# Minibinder substitutions against a Phycisphaerales phage head-tail adaptor

The target was a phage head-tail adaptor from a Phycisphaerales bacterium.

Target sequence: MRAGKLRHRIELQSVGRAKADDGQSIETFTTYATVWADIKPMRGAEAIEAQQQSGQNWFKITVRYNASINIKDRIAFKSRVFEVNYALDFEERKIFQELTCTEIV

Starting binder sequence: SKKKEKKIKEIRKYIRELRKEDSDAAWLAIVMLQIVIDYIKGNGNYEFLIKNAKLVLKILKALEDSEIARKAAKIAEKFLKEIEKKQ

Predicted complex (target, then binder):
């Protein structure tokens, strides 16, 4: 039943670079997969303190295993964007991955 | 080697126990333990492992009222000392 918890549709994106009209180098993002995910913020009084000290909002985003996911990939969900910091595949079972992410605001 | 495999098995047993906890401290402890496993197996590069261990340690120190977090912080500090000695 763990698949039933993956209720949000997200885009997995790789990062590239391009030139803007003014000549500045800008990051570009290319969607390479659209998948179901669970999105859980780090919560509680202890978590709020940790997030304030780090200056970033932390999320656990769970997806089905995908060998193409890399650190520094982006996740797009509606108008929200997250950066993937670490990917955890419990016991290397290759069923689900838990992604430690920060929201880019 | 059999020594590395035994250590990884011990760490995975602890991770299974931590997954029974539904707390941010347990989640971060699991991430730190997985970083250690990746190091033992030679997965990823040292810079990536150091960066993530330091990030997790910073958050674990903010959770100092949690015994799980305090234990995981000690693991992270030991890991960082060991990886620095190899440099």
């Amino acid at each position: 039943m763990r698949a039933g918890k993956l209720r949000h549709r997200i885009e997995l994106q790789s990062v590239g670079r391009a030139k803007a009209d003014d000549g500045q180098s800008i990051e570009t993002f290319t969607t390479y997969a659209t998948v179901w995910a669970d999105i859980k913020p780090m919560r509680g009084a202890e978590a709020i303190e940790a997030q304030q000290q780090s200056g970033q909002n932390w999320f656990k985003i769970t997806v089905r295993y995908n060998a193409s996911i890399n650190i520094k990939d982006r996740i797009a969900f509606k108008s929200r964007v997250f950066e993937v910091n670490y990917a955890l595949d419990f016991e290397e079972r290759k069923i689900f991955q838990e992604l430690t992410c920060t929201e880019i605001v | 080697s059999k020594k590395k495999e035994k250590k990884i098995k011990e760490i995975r047993k602890y991770i299974r126990e931590l997954r029974k906890e539904d707390s941010d401290a347990a989640w971060l402890a699991i991430v730190m333990l997985q970083i250690v496993i990746d190091y033992i197996k030679g997965n990823g590069n040292y810079e990536f492992l150091i960066k993530n261990a330091k990030l997790v340690l910073k958050i674990l120190k903010a959770l100092e009222d949690s015994e799980i977090a305090r234990k995981a912080a000690k693991i992270a500090e030991k890991f960082l000392k060991e990886i620095e000695k190899k440099q």

All structures and effects on binding were computed, not measured, and reflect a prediction model's assessment of the interface.

Design 1. Binder isoleucine 59 to methionine was combined with leucine 63 to methionine. Ile59, in helix 3, had rested on target Ala50 and Trp58, and loop residue Leu63 on target Glu46. The pair outperformed the starting binder in silico and became the reference, the running best on which further substitutions were made. Met59 additionally reached target Met42 and Gln51, and Met63 added target Ala47. Longer, flexible side chains probably filled this patch more fully.

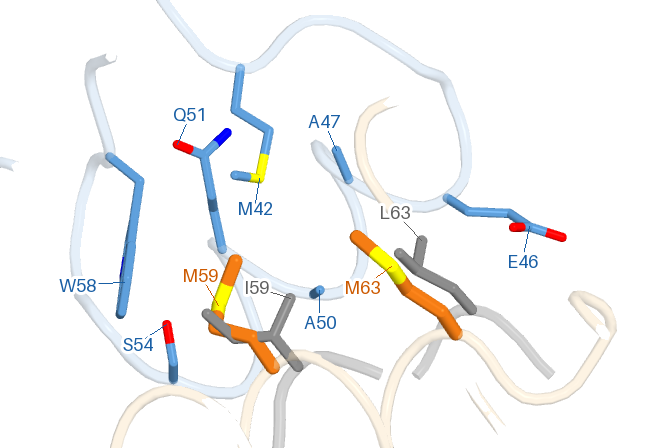
Isoleucine 59 to methionine and leucine 63 to methionine near target Met42, Glu46, Ala50 and Trp58, with old side chains gray, new ones orange and target residues blue. Dashes in these pictures mark polar contacts in a single prediction; a bond that most other predictions lack is treated as absent in the text.

Design 2. Helix 3 received lysine 51 to histidine and asparagine 52 to tryptophan. Lys51 had no lasting target contact, while Asn52 touched target Asn85 and Tyr86 and hydrogen-bonded to the Asn85 backbone. Computed binding went down, and the reference stayed. His51 found no partner, and Trp52 touched only target Asn85. The large ring may have fitted poorly against this strand.

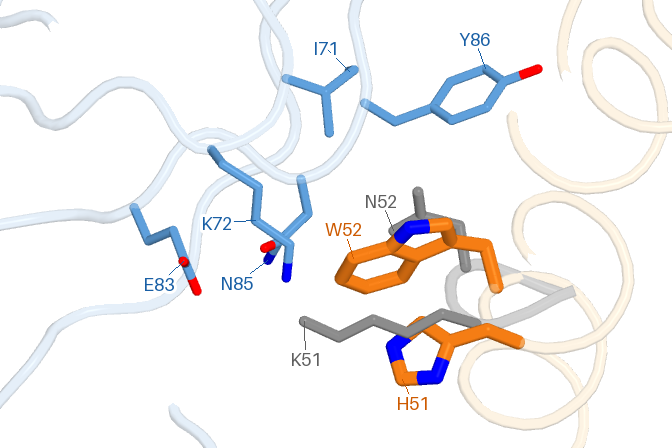
Asparagine 52 to tryptophan and lysine 51 to histidine near target Asn85 and Tyr86.

Design 3. Arginine 12 to lysine, in helix 1, accompanied asparagine 52 to tyrosine. Arg12 had formed a salt bridge with target Glu92, and Asn52 lay against target Asn85 and Tyr86. Predicted binding was weaker, so neither was kept. Lys12 preserved the bridge, whereas Tyr52 touched target Ile71 and Asn85 without the hydrogen bond or the Tyr86 contact. An aromatic ring at 52 was again the likelier cause.

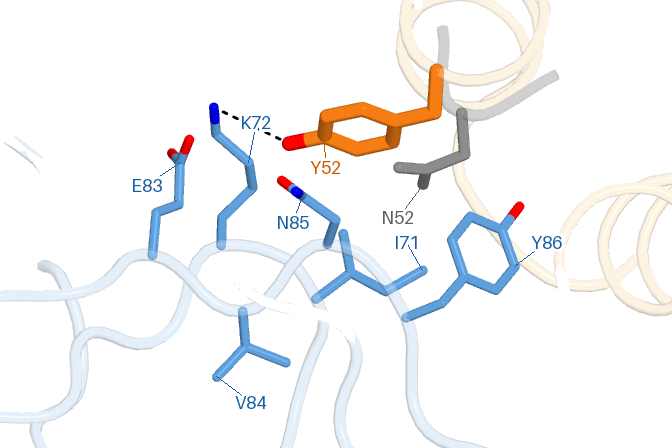
Asparagine 52 to tyrosine near target Ile71, Asn85 and Tyr86.

Design 4. The only substitution was lysine 58 to asparagine, in helix 3, where the lysine had leaned on target Ser54. It was predicted to stabilize the complex and entered the reference. Asn58 made no persistent contact, and binder Gln34 lost a backbone hydrogen bond with target Tyr86, so the contacts did not explain the gain.

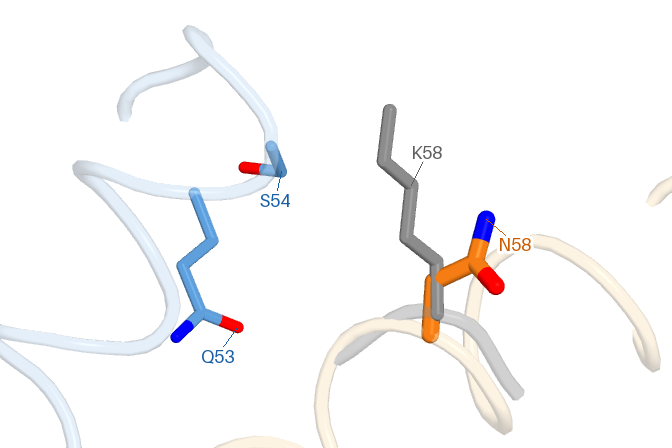
Lysine 58 to asparagine near target Gln53 and Ser54.

Design 5. Asparagine 52 to lysine replaced the binder residue lying against target Asn85 and Tyr86. It was predicted to be neutral and was not retained. Lys52 touched both residues and hydrogen-bonded to Asn85. A flexible chain apparently could stand in for asparagine here.

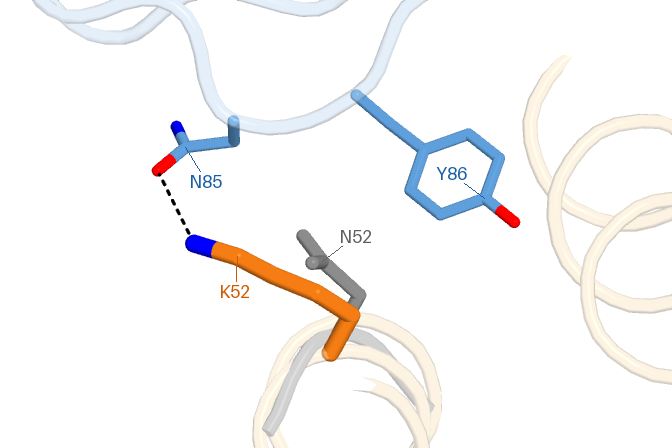
Asparagine 52 to lysine beside target Asn85 and Tyr86.

Design 6. Helix 2 took isoleucine 30 to valine and lysine 41 to glutamate. Ile30 had only grazed target Leu88, and Lys41 formed a salt bridge with target Glu92. Computed binding was essentially unchanged, and the reference stood. Val30 still grazed Leu88, while Glu41 put a negative charge beside Glu92. Tolerance of this reversal suggested that the bridge contributed little.

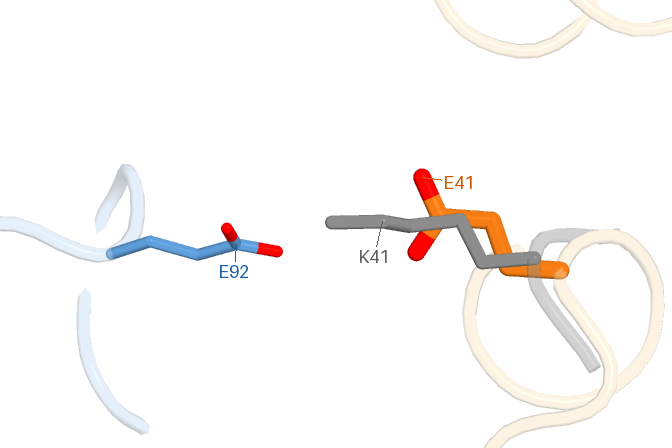
Lysine 41 to glutamate beside target Glu92.

Design 7. Leucine 28 to alanine, in helix 2, was paired with methionine 59 to serine. Both original side chains had contacted target Met42 and Trp58, and Met59 also met Ala50 and Gln51. The design underperformed in silico and was dropped. The binder shifted, and its Arg12 and Arg16 lost their salt bridges. Both new residues touched target Trp58 but not Met42, and Ser59 hydrogen-bonded to the target Arg43 backbone. Shrinking both probably removed a hydrophobic anchor.

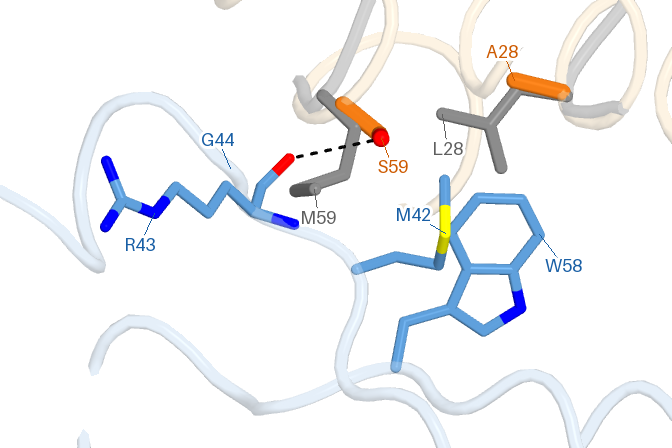
Methionine 59 to serine and leucine 28 to alanine near target Met42, Arg43 and Trp58, with the old binder laid onto the new pose.

Design 8. Leucine 28 to isoleucine came with phenylalanine 48 to leucine, in helix 3. Leu28 had sat against target Met42 and Trp58, and Phe48 brushed target Ile71. The pair was predicted to be deleterious and was discarded. Ile28 lost Trp58 and scarcely reached Met42, while Leu48 skimmed target Ile71 and Lys72. Branching nearer the backbone may have shortened the reach of residue 28.

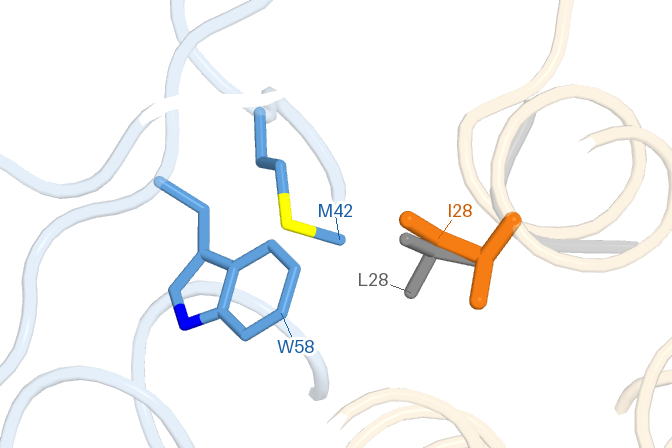
Leucine 28 to isoleucine near target Met42 and Trp58.

Design 9. Helix 3 received phenylalanine 48 to tyrosine and leucine 55 to valine. Phe48 had lightly touched target Ile71, and Leu55 rested on target Trp58. Predicted binding was far weaker, and the reference stayed. Tyr48 met target Lys72, Val55 met target Asn85, and binder Asn52 lost target Tyr86. The added hydroxyl or the shorter chain may have reseated the helix unfavorably.

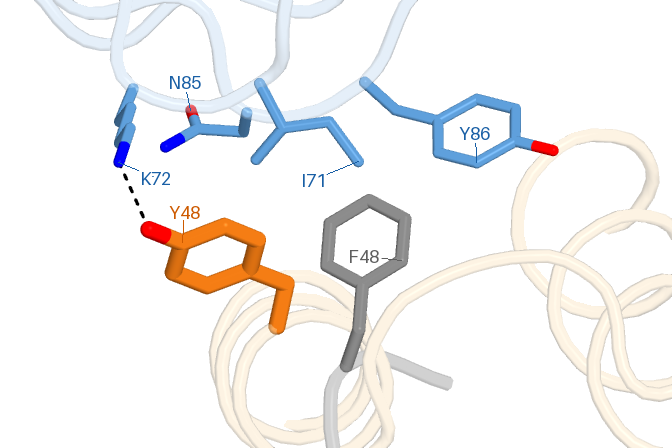
Phenylalanine 48 to tyrosine near target Ile71 and Lys72.

Design 10. Valine 31 to isoleucine, in helix 2, was joined by phenylalanine 48 to histidine. Val31 had contacted target Tyr86, and Phe48 grazed target Ile71. Computed binding fell, so neither was carried forward. Ile31 added target Thr100, and His48 settled against Ile71. These fuller contacts did not account for the decline.

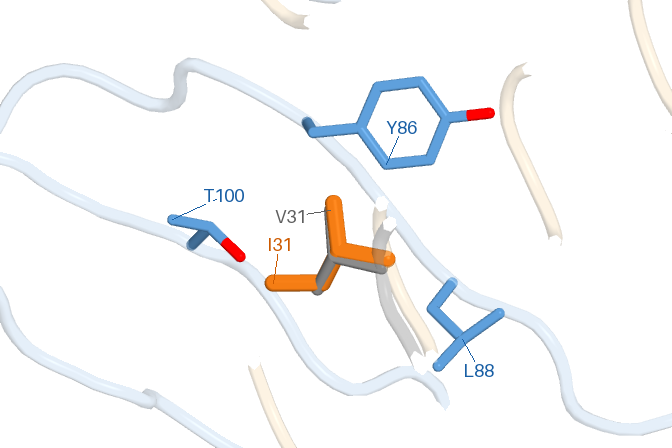
Valine 31 to isoleucine near target Tyr86 and Thr100.

Design 11. Arginine 16 to asparagine, in helix 1, accompanied valine 31 to tyrosine. Arg16 had lain on target Phe90 and formed a salt bridge with Glu91, while Val31 touched target Tyr86. The pair was predicted to destabilize the complex greatly and was dropped. Asn16 only brushed Glu91, and Tyr31 spread across target Trp58, Tyr86 and Thr100. Binder Asn52 also lost its hydrogen bond. The missing bridge, crowding at 31, or both could have been responsible.

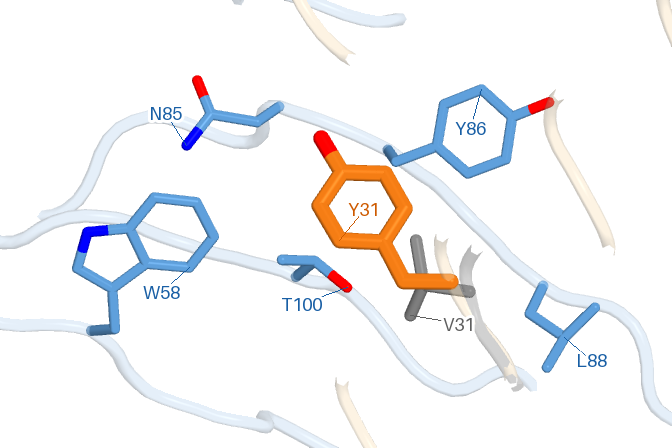
Valine 31 to tyrosine near target Trp58, Tyr86 and Thr100.

Design 12. Alanine 62 to leucine, in helix 3, was combined with aspartate 65 to lysine in the following loop. Ala62 had touched target Ala50, and Asp65 had no regular partner. Predicted binding was stronger, making this the reference. Leu62 extended to target Gln53 and Ser54, while Lys65 lay against target Glu46 and shared a backbone hydrogen bond with it. Better coverage of this target helix and removal of a negative charge near Glu46 were both plausible reasons.

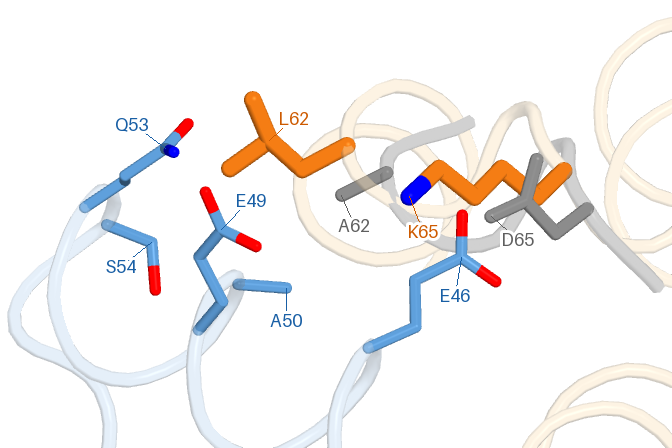
Alanine 62 to leucine and aspartate 65 to lysine near target Glu46, Ala50, Gln53 and Ser54.

Design 13. Aspartate 38 to serine, in helix 2, came with phenylalanine 48 to glutamine. Asp38 had hydrogen-bonded to target Tyr86, and Phe48 now rested on target Ile71 and Lys72. The design underperformed the reference in silico and was set aside. Both replacements kept those contacts, but binder Ile15, Arg16 and Val31 lost their links to target Phe90, Glu91 and Tyr86, respectively. The cost may have come from this wider loosening.

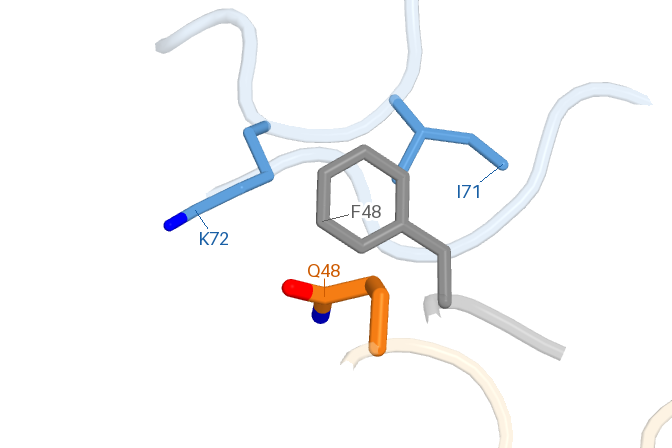
Phenylalanine 48 to glutamine near target Ile71 and Lys72.

Design 14. Lysine 51 to phenylalanine was paired with glutamate 64 to lysine, in the loop. Lys51 now sat near the like-charged target Lys72, and Glu64 shared a backbone hydrogen bond with target Glu46. Computed binding went up, and both joined the reference. Phe51 lightly touched target Lys72 and Asn85, Lys64 kept the hydrogen bond, and binder Leu49 and Asn52 gained contact with target Tyr86. Either substitution may have relieved charge repulsion.

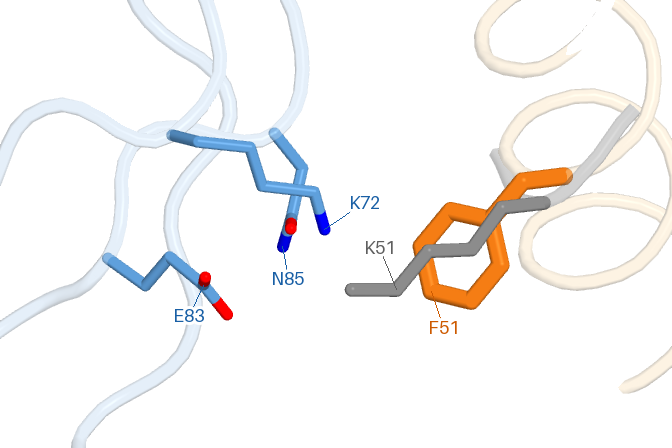
Lysine 51 to phenylalanine near target Lys72, Glu83 and Asn85.

Design 15. Isoleucine 15 to valine, in helix 1, accompanied methionine 59 to glutamine. Ile15 had leaned on target Phe90, and Met59 on target Met42, Ala50, Gln51 and Trp58. The pair was predicted to be deleterious and was not kept. Val15 still touched Phe90. Gln59 lost Met42 but hydrogen-bonded to target Ser54, Trp58 and the Ala47 backbone. Those bonds may not have repaid the cost of burying a polar group.

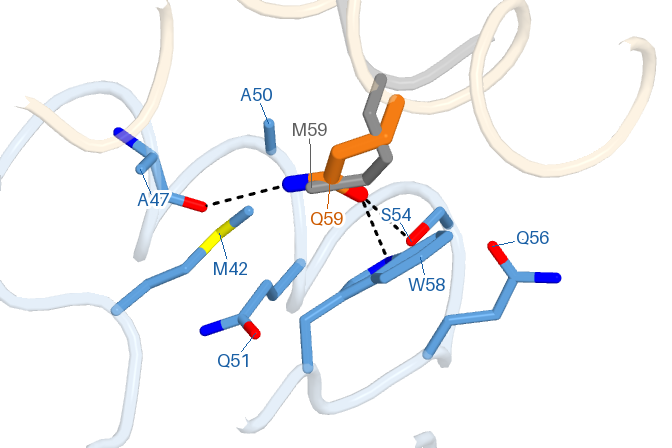
Methionine 59 to glutamine near target Met42, Ala47, Ser54 and Trp58.

Design 16. Arginine 19 to methionine, in helix 1, came with glycine 44 to leucine, in a loop. Arg19 had touched target Phe90 and formed a salt bridge with Glu98, whereas Gly44 had no stable contact. Predicted binding weakened, leaving the reference in place. Met19 kept only Phe90, Leu44 found no partner, and binder Phe48 and Leu49 lost target Ile71 and Tyr86, respectively. The missing bridge or a stiffer loop could have explained this.

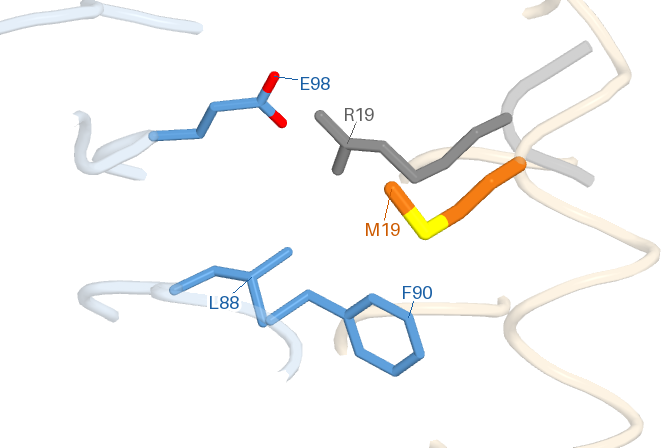
Arginine 19 to methionine near target Phe90 and Glu98.

Design 17. Helix 3 took asparagine 52 to alanine and leucine 55 to lysine. Asn52 had contacted target Asn85 and Tyr86, with a hydrogen bond to the Asn85 backbone, and Leu55 touched target Trp58 and Asn85. The pair was predicted to be beneficial and became the reference. Ala52 nestled against target Ile71 and Tyr86, and Lys55 formed a salt bridge with target Glu83. Binder Trp27 traded target Trp58 and Phe59 for Glu98 and Leu99. The new charge pair and a snugger fit at 52 may have outweighed the lost hydrogen bond.

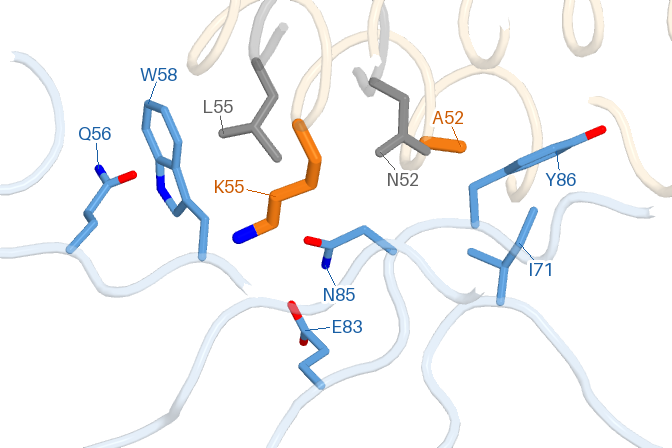
Asparagine 52 to alanine and leucine 55 to lysine near target Ile71, Glu83, Asn85 and Tyr86.

Design 18. Arginine 12 to glutamine was combined with methionine 59 to histidine. Arg12 had formed a salt bridge with target Glu92, and Met59 now lay on target Trp58 and Thr100. Computed binding went down, and both were discarded. Gln12 had no lasting contact. His59 left Thr100 for target Ala50 and Gln51 and hydrogen-bonded to Trp58. The lost bridge and another polar residue at 59 were both possible causes.

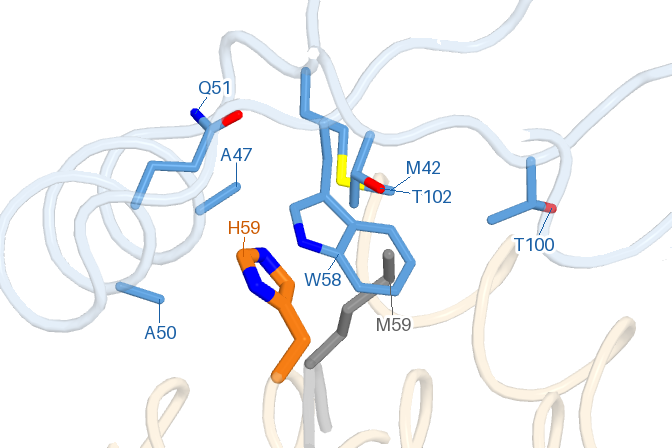
Methionine 59 to histidine near target Ala50, Gln51, Trp58 and Thr100.

Design 19. Isoleucine 35 to leucine altered a helix 2 residue resting on target Tyr86. Predicted binding was about the same, and the reference stayed. Leu35 made the same contact, suggesting that either isomer could cover this ring.

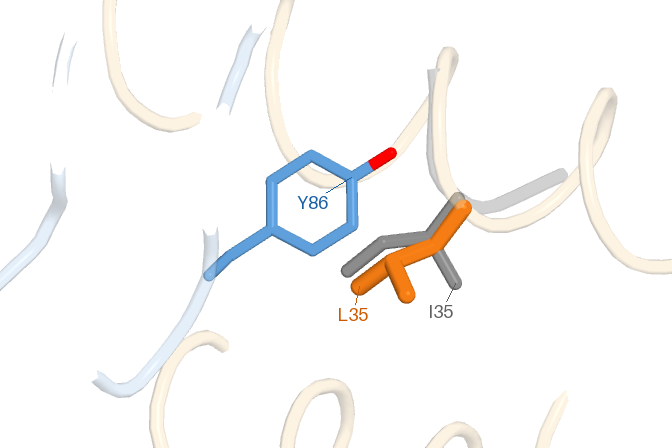
Isoleucine 35 to leucine beside target Tyr86.

The best overall was design 17, which carried the substitutions from designs 1, 4, 12, 14 and 17. It far outperformed the starting binder in silico, and its interface was predicted with confidence.

Final binder sequence: SKKKEKKIKEIRKYIRELRKEDSDAAWLAIVMLQIVIDYIKGNGNYEFLIFAAKKVLNMLKLMKKSEIARKAAKIAEKFLKEIEKKQ

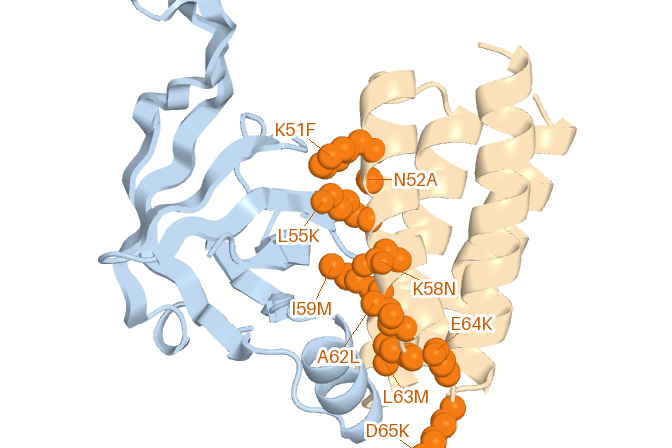
The final complex, with the target pale blue, the binder pale orange and side chains that differ from the start as orange spheres.

Most substitutions came in pairs, so preferences at single positions remained inferences. The predictions favored hydrophobic coverage of target Met42, Trp58 and the helix around Ala50, supplied by binder Trp27, Leu28, Met59, Leu62 and Met63. Around target Tyr86 and Leu88 they favored modest aliphatic residues, valine at binder 31 and isoleucine or leucine at 35, with Gln34 and Asp38 as polar neighbors. Near target Ile71 and Lys72 they favored phenylalanine at binder 48 and 51 and alanine at 52. Asparagine was preferred to lysine at binder 58.

The predictions also favored positive charge facing the target's glutamates: binder Arg12, Arg16 and Arg19 opposite Glu92, Glu91 and Glu98, Lys55 opposite Glu83, and Lys64 and Lys65 near Glu46. Binder Ile15 and Arg19 covered target Phe90, while the charge at binder 41 seemed dispensable. The predictions disfavored designs that neutralized the helix 1 arginines, replaced Leu28 or Phe48, enlarged Val31, put an aromatic ring at 52 or made position 59 polar.